# A minibinder at the surface of a GCN5 family acetyltransferase

The starting design was an 83-residue helical minibinder set against a GCN5 family acetyltransferase from Eikenella.

Target sequence: MSQSPYPPAAYPEKVGTYPALCHSGGGYFYDDVLEYRVWCHPERGAPDLYEGDDYFHAFATHAEALAFAKGQPGSEAPLVLVRQQEYIDEPQPGTFIRRTGERITEWLPEWLENSRRQPGSIEAFLA

Starting design: LSYNKLIFFAGQFMELVEELGLEYESKEEARAAAKDFLIMKAAQIGELDLSDPELVAMIEKVTDEMVELYKHIARRKGGFKWQ

Modelled complex:
């Protein structure tokens, strides 16, 4: 039950090719899981690979990311990179609208639960 | 008020953190700001009920999740200084 909310990467051949800089939060529906990320911090004990800079490792599955994070000092729990083709915006307080436009967003994996976009999801959210 | 609506509001907060460069000096300050944001948004849509223990628990859970994402954003900007 709890393991089913963590789909594998939709495009496994592209894991590790996505940019580090991406949105955080915004629109809670997602269309694809792209990769799972484990961010590593040299100041907290991870290897120093880029002159002190933080970095991440990318994985196709949550289980792989979690296993890596458990074994790597200085790492954080996995995050997930998702693709969104539509999202909900609030241009004025209390006014919600649908927006179209692809974006890549970094979420907590827990936010994947019940957040997969389906026909009518945005309308149901707004009702 | 659902967990999914709270996550939507959490995402809005993260966007503000990024766009406005919001910085907090402590976990307690960041947590208070995140929780206040969720409460404000729930009240705006008429779905706030602080006498409902399940809703309060969901707000606390999502607030903690927002703090974790804030820490990630702050670390990426550099100069993150919480313990």
């Amino acid at each position: 039950m709890s393991q089913s909310p963590y789909p594998p990467a939709a495009y496994p051949e592209k894991v590790g090719t996505y940019p580090a800089l991406c949105h955080s939060g915004g629109g809670y529906f997602y269309d694809d899981v792209l990769e799972y990320r484990v961010w590593c911090h040299p100041e907290r004990g991870a290897p120093d690979l880029y002159e002190g800079d933080d970095y991440f490792h990318a994985f196709a599955t949550h289980a792989e990311a979690l296993a890596f994070a458990k074994g790597q000092p200085g790492s954080e729990a996995p995050l997930v990179l998702v693709r969104q083709q539509e999202y909900i915006d609030e241009p004025q307080p209390g006014t919600f609208i649908r927006r179209t436009g692809e974006r890549i967003t970094e979420w907590l994996p827990e936010w994947l639960e019940n957040s997969r976009r389906q026909p009518g999801s945005i309308e149901a959210f707004l009702a | 008020l659902s967990y999914n609506k709270l996550i939507f509001f959490a995402g809005q907060f993260m966007e503000l953190v990024e766009e406005l460069g919001l910085e907090y000096e402590s976990k307690e300050e960041a947590r208070a700001a995140a929780k206040d944001f969720l409460i404000m948004k729930a009240a705006q849509i008429g779905e706030l009920d602080l006498s409902d223990p399940e809703l309060v628990a969901m707000i606390e859970k999502v607030t903690d999740e927002m703090v974790e994402l804030y820490k990630h954003i702050a670390r990426r900007k550099g100069g993150f200084k919480w313990q």

The binder's first helix lay along the target's glycine-rich loop, Ser24 to Tyr28, and placed its Phe8 among the target's Tyr28, Ile88, Phe96 and Phe125. The second helix paired its Lys41 with target Glu90, and the third covered target Trp39, Leu79, Leu108 and Trp111. All structures and binding effects were calculated by computer, not measured.

## I7N, Q12R and M14L

Together, I7N, Q12R and M14L were predicted to destabilize the complex, and the starting design stayed. In the first helix, Asn7 still touched target Trp111, Arg12 turned a hydrogen bond to target Glu90 into a salt bridge, and Leu14 lost methionine's contact with target Ser24. A polar amide against the tryptophan ring may have cost more than the charge pair returned.

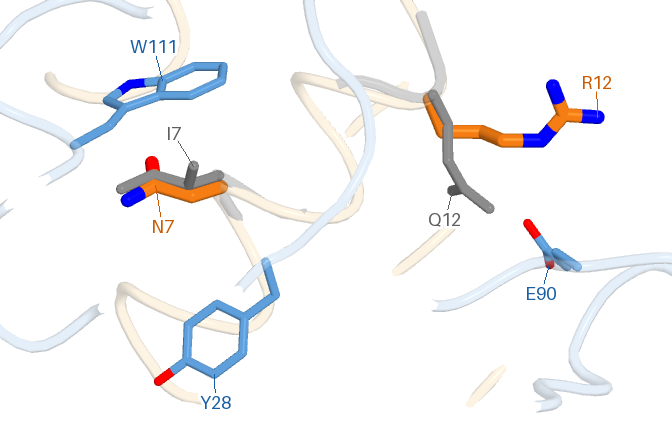
I7N and Q12R near target Tyr28, Glu90 and Trp111, with old side chains gray, new ones orange and target residues blue. The close-ups each come from a single predicted structure, whose polar contacts are dashed; the discussion ignores those that don't recur across predictions.

## F8M, E18N and I73V

The variant with F8M, E18N and I73V was predicted to destabilize the complex severely and was dropped. Binder Phe8 had filled a largely aromatic pocket, while binder Glu18 and Ile73 had met target Ser24. The mutated binder could not be placed reliably, leaving no new contacts to explain the loss.

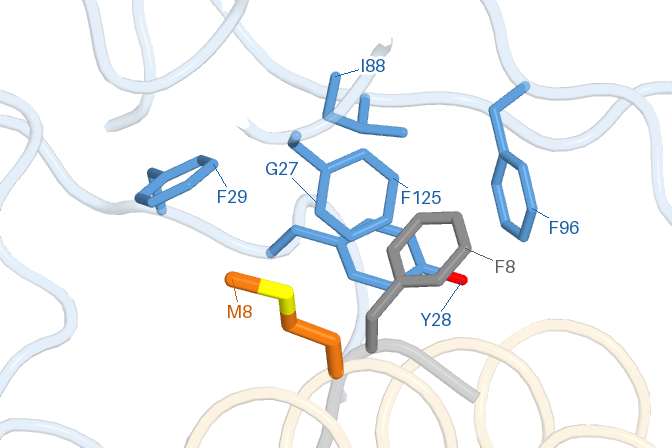
F8M among target Tyr28, Ile88, Phe96 and Phe125.

## F8M, E15D and L69Q

Strong destabilization was also predicted for F8M with E15D and L69Q. The binder's Met8 reached the same pocket residues, but without a rigid ring. Its shorter Asp15 kept the salt bridge to target Arg103 while leaving target Gly26, and its Gln69 traded packing on target Leu108 for backbone hydrogen bonds. Poorer nonpolar packing was a plausible cause, and none was kept.

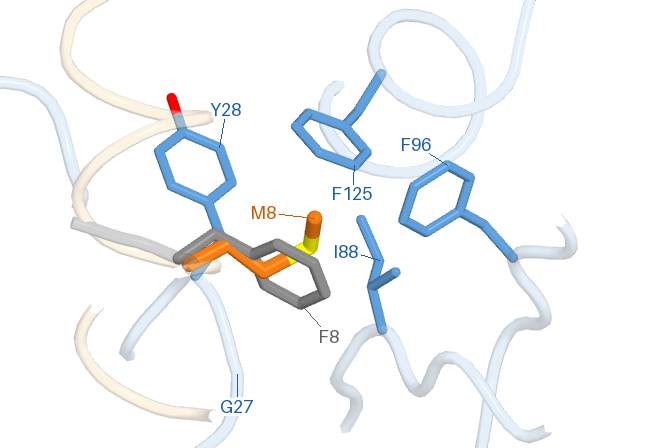
F8M beside target Gly27, Tyr28, Ile88 and Phe96.

## M14I and E65Q

M14I with E65Q was predicted to stabilize the complex and became the best design so far. Binder Ile14 covered target Ser24 and Gly25 as methionine had. In the third helix, Gln65 still touched target Leu108 and hydrogen-bonded to target Trp111, though it no longer packed against that ring. These contacts did not explain the gain; removing a negative charge beside a hydrophobic patch may have helped.

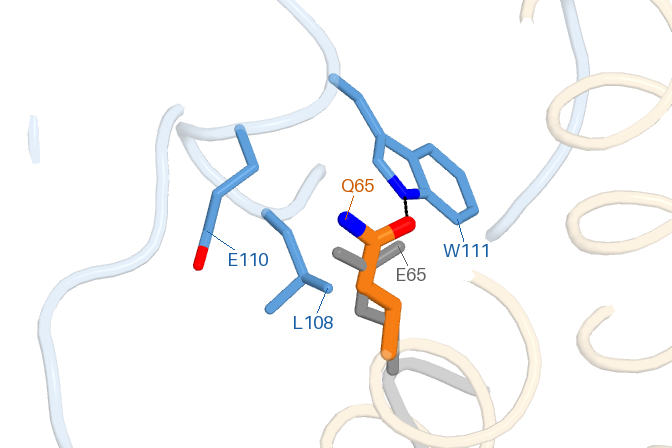
E65Q beside target Leu108, Glu110 and Trp111.

## E18K, L69F and H72S

Adding E18K, L69F and H72S was predicted to stabilize the complex further, and all were carried forward. The binder shifted, and its Phe69 reached beyond leucine's partners, target Leu108 and Trp111, to Leu79, Glu106 and Trp107. Binder Lys18 kept a hydrogen bond to target Ser24 and added one to the backbone of target Cys22. Binder Ser72 retained only histidine's hydrogen bond to target Glu76. The smaller serine may have made room for the broad ring, although no mutation was tested alone.

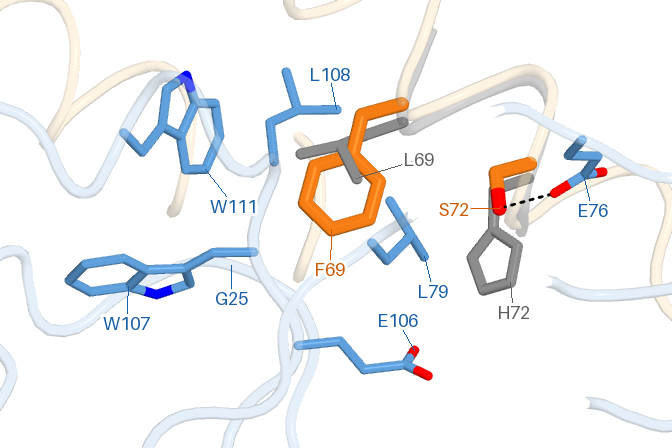
L69F and H72S with target Glu76, Leu79, Glu106, Leu108 and Trp111.

## K41V, F69M and F80Y

Relative to that design, K41V, F69M and F80Y were predicted to destabilize the complex greatly. Binder Val41 forfeited the salt bridge to target Glu90, and binder Met69 lost the ring's contacts with target Trp107 and Trp111. Tyr80, in the binder's tail, gained packing on target Ala20 and Trp39, apparently too little to compensate.

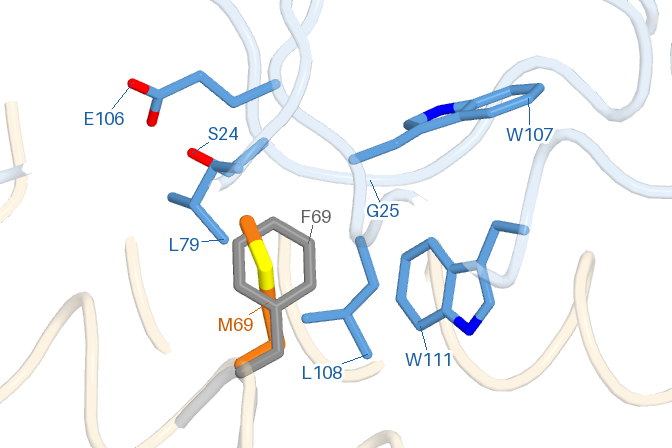
F69M near target Leu79, Trp107, Leu108 and Trp111.

## F8Y, E15P and K81E

F8Y, E15P and K81E brought a large predicted destabilization. Binder Tyr8 stayed in the pocket but carried a hydroxyl into nonpolar surroundings. Binder Pro15 lost glutamate's hold on the glycine-rich loop and target Arg103; lacking a backbone NH, it may also have distorted the helix. In the binder's tail, Glu81 gave up contact with target Tyr50.

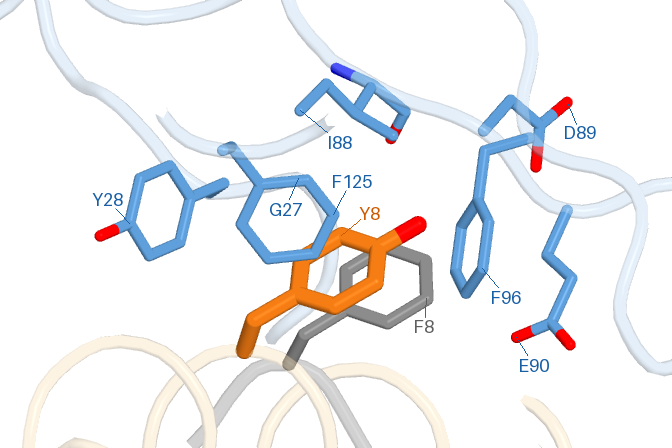
F8Y among target Tyr28, Ile88, Phe96 and Phe125.

## F8L, I73G and R75D

The combination of F8L, I73G and R75D was predicted to destabilize the complex markedly. Binder Leu8 no longer reached target Tyr28, and Gly73, which made no lasting contact, may have loosened the third helix. Binder Asp75 replaced a repulsion from target Arg44 with a salt bridge, yet this did not rescue the variant.

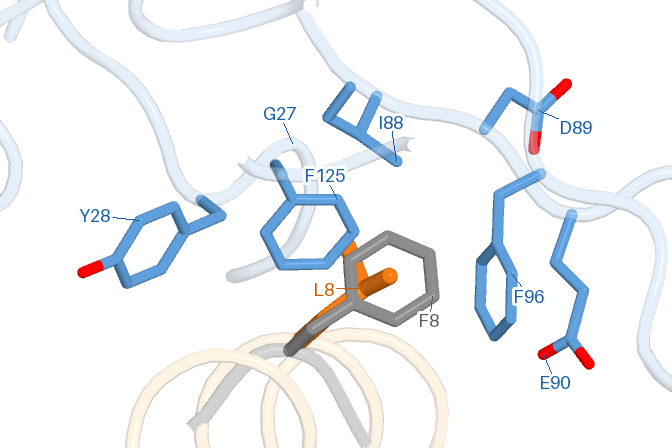
F8L with target Tyr28, Ile88, Phe96 and Phe125.

## K18Y, Q65A and S72R

Destabilization was predicted for K18Y, Q65A and S72R. The binder's Tyr18 lost the hydrogen bonds to target Cys22 and Ser24, and its Ala65 the one to target Trp111. Its long Arg72 spread across target Glu76 to Leu79, while its Phe69 left target Glu106. The added packing seemingly did not repay the lost polar contacts.

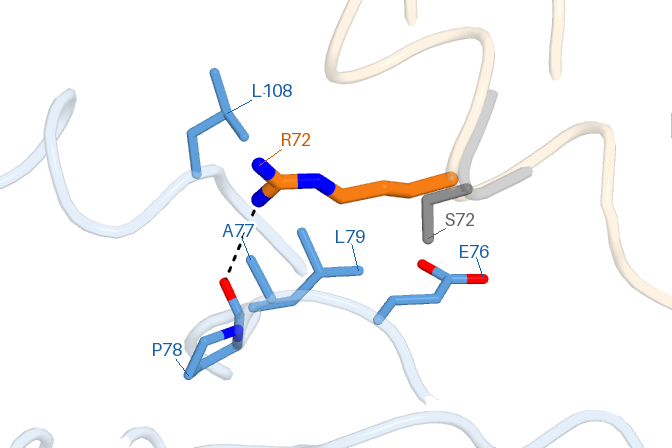
S72R along target Glu76, Ala77, Pro78 and Leu79.

## I14K and Q44Y

I14K with Q44Y was predicted to destabilize the complex sharply. Binder Lys14 gained a salt bridge to target Glu106, and Tyr44 in the second helix settled against target Pro93 and Gly94. However, binder Glu15 rearranged and lost target Gly26 and Arg103, so the new charge pair may have come at the expense of an existing one.

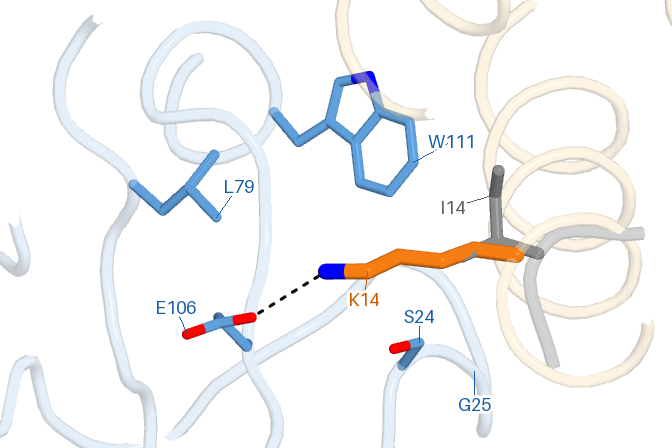
I14K near target Ser24, Gly25 and Glu106.

## N4V, I14V and E15Y

For N4V, I14V and E15Y, the prediction was a much less stable complex. The binder's Val4 could not make asparagine's hydrogen bond to target Tyr28 and lost target Phe125, while its Val14 still met target Ser24. Its Tyr15 only grazed the glycine-rich loop and had no charge to offer target Arg103, plausibly a substantial part of the cost.

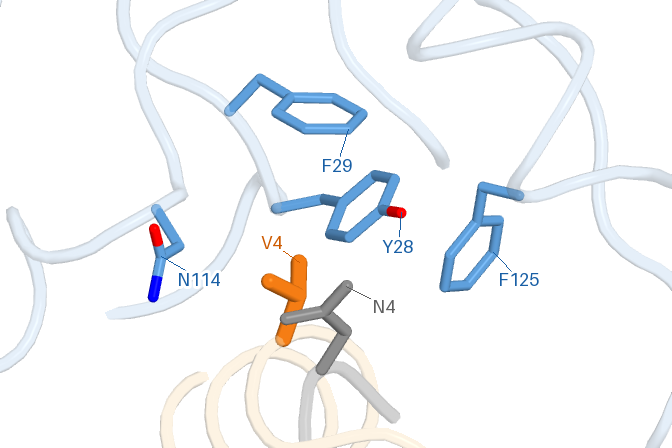
N4V beside target Tyr28, Asn114 and Phe125.

## I14A, E15K and K77E

I14A, E15K and K77E were predicted to destabilize the complex heavily. The binder moved, its Ala14 and Lys15 scarcely reached target Ser24, and its Glu77 lost a backbone hydrogen bond to target Asp54. Reversing the charge at binder position 15 removed the pairing with target Arg103, which probably compounded the thinner packing.

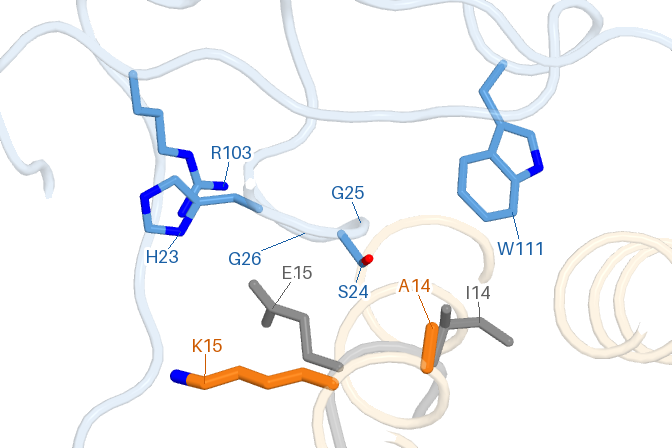
E15K and I14A near target Ser24, Gly26 and Arg103.

## F8D and S72K

A large loss of stability was predicted for F8D with S72K. Binder Asp8 hydrogen-bonded to the target's loop backbone but abandoned target Ile88, Phe96 and Phe125, and sat near the like charge of target Glu90. Binder Lys72 exchanged serine's hydrogen bond for packing on target Glu76, Ala77 and Leu79. Vacating the hydrophobic pocket was the likelier cause.

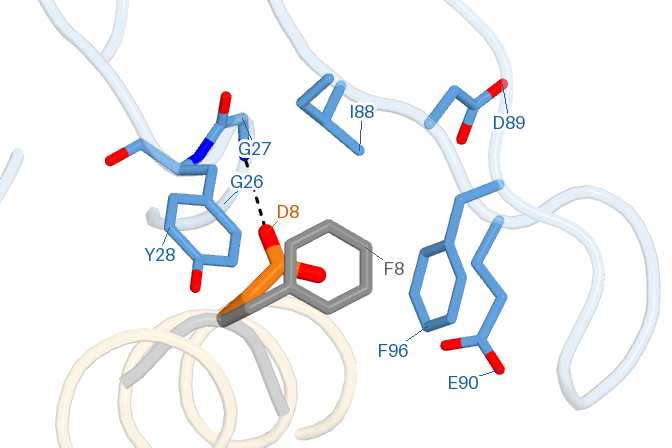
F8D with target Gly27, Tyr28, Ile88, Glu90 and Phe96.

## N4Q and E68K

N4Q with E68K was predicted to leave stability essentially unchanged, so the best design so far stood. Binder Lys68 reached target Leu108 and formed a salt bridge with target Glu110, where glutamate had made no lasting contact. Binder Gln4 lost the hydrogen bond to target Tyr28 and the contact with target Phe125. Gain and loss may have cancelled.

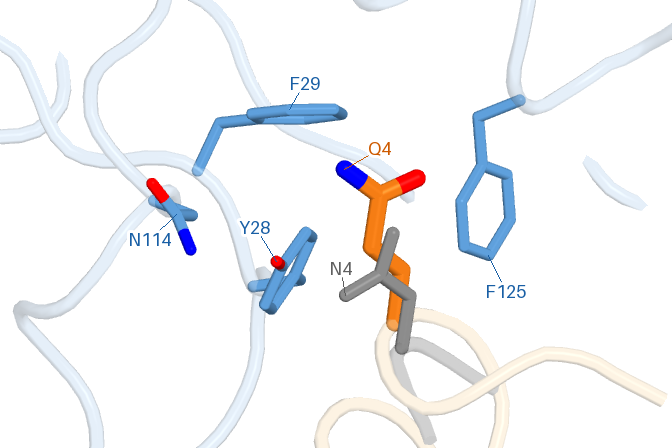
N4Q beside target Tyr28, Asn114 and Phe125.

## I7F, Q12E and E68K

I7F, Q12E and E68K were predicted to stabilize the complex, giving a new best design so far. Binder Lys68 again paired with target Glu110. Binder Phe7 left target Tyr28 but set an aromatic ring against target Trp111. Binder Glu12 replaced a hydrogen bond to target Glu90 with packing beside that like charge, which did not explain a gain. The ring and salt bridge may have outweighed the repulsion.

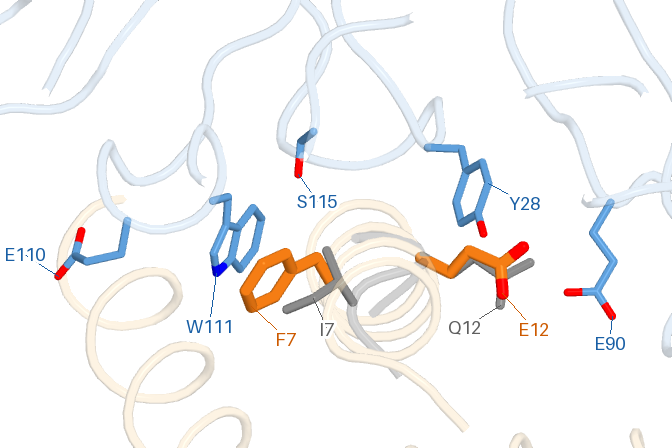
I7F and Q12E with target Tyr28, Glu90 and Trp111.

## K41R and R76F

K41R with R76F was predicted to destabilize the complex strongly and was discarded. Binder Arg41 preserved the salt bridge to target Glu90, but binder Phe76 lost both arginine's packing on target Trp39 and its salt bridge to target Glu106. That pointed to position 76, where arginine could serve an aromatic and an acidic partner at once.

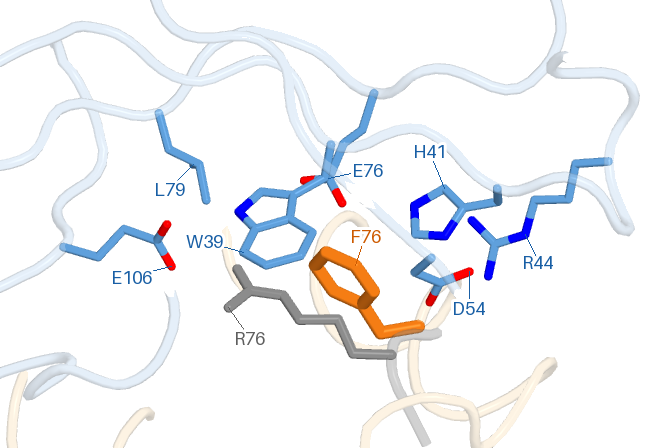
R76F near target Trp39, Arg44 and Glu106.

## The resulting design and what the target wants

The best design overall carried I7F, Q12E, M14I, E18K, E65Q, E68K, L69F and H72S, and was predicted to form a far more stable complex than the starting design.

Final design: LSYNKLFFFAGEFIELVKELGLEYESKEEARAAAKDFLIMKAAQIGELDLSDPELVAMIEKVTDQMVKFYKSIARRKGGFKWQ

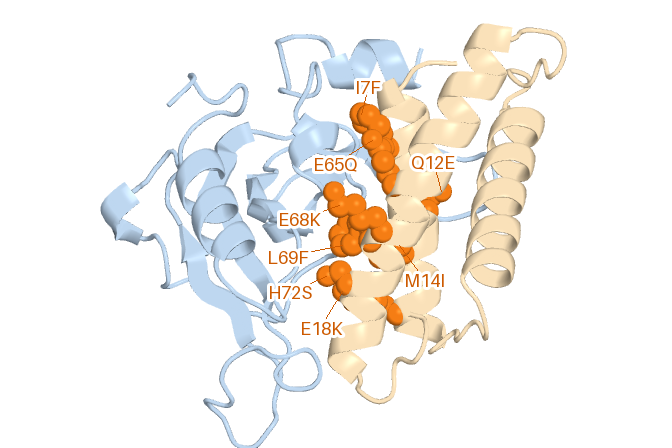
The whole final complex, with the target pale blue, the binder pale orange and side chains that differ from the start as orange spheres.

Because mutations came in groups, preferences at single positions remained inferences. The predictions favored phenylalanine at binder position 8, in the pocket formed by target Tyr28, Ile88 and Phe96, and at positions 7 and 69, around target Trp111. Along the glycine-rich loop they favored the binder's nonpolar Ile14, its acidic Glu15 and its hydrogen-bonding Asn4 and Lys18. Neutral Gln65 and small Ser72 suited the third helix, while positive side chains at binder positions 41, 68 and 76 matched target Glu90, Glu110 and Glu106, respectively.

The predictions disfavored every variant that replaced binder Phe8 or Glu15, put a long basic residue at position 72, or removed the charge at 41 or 76. A new salt bridge did not make up for disturbing these contacts.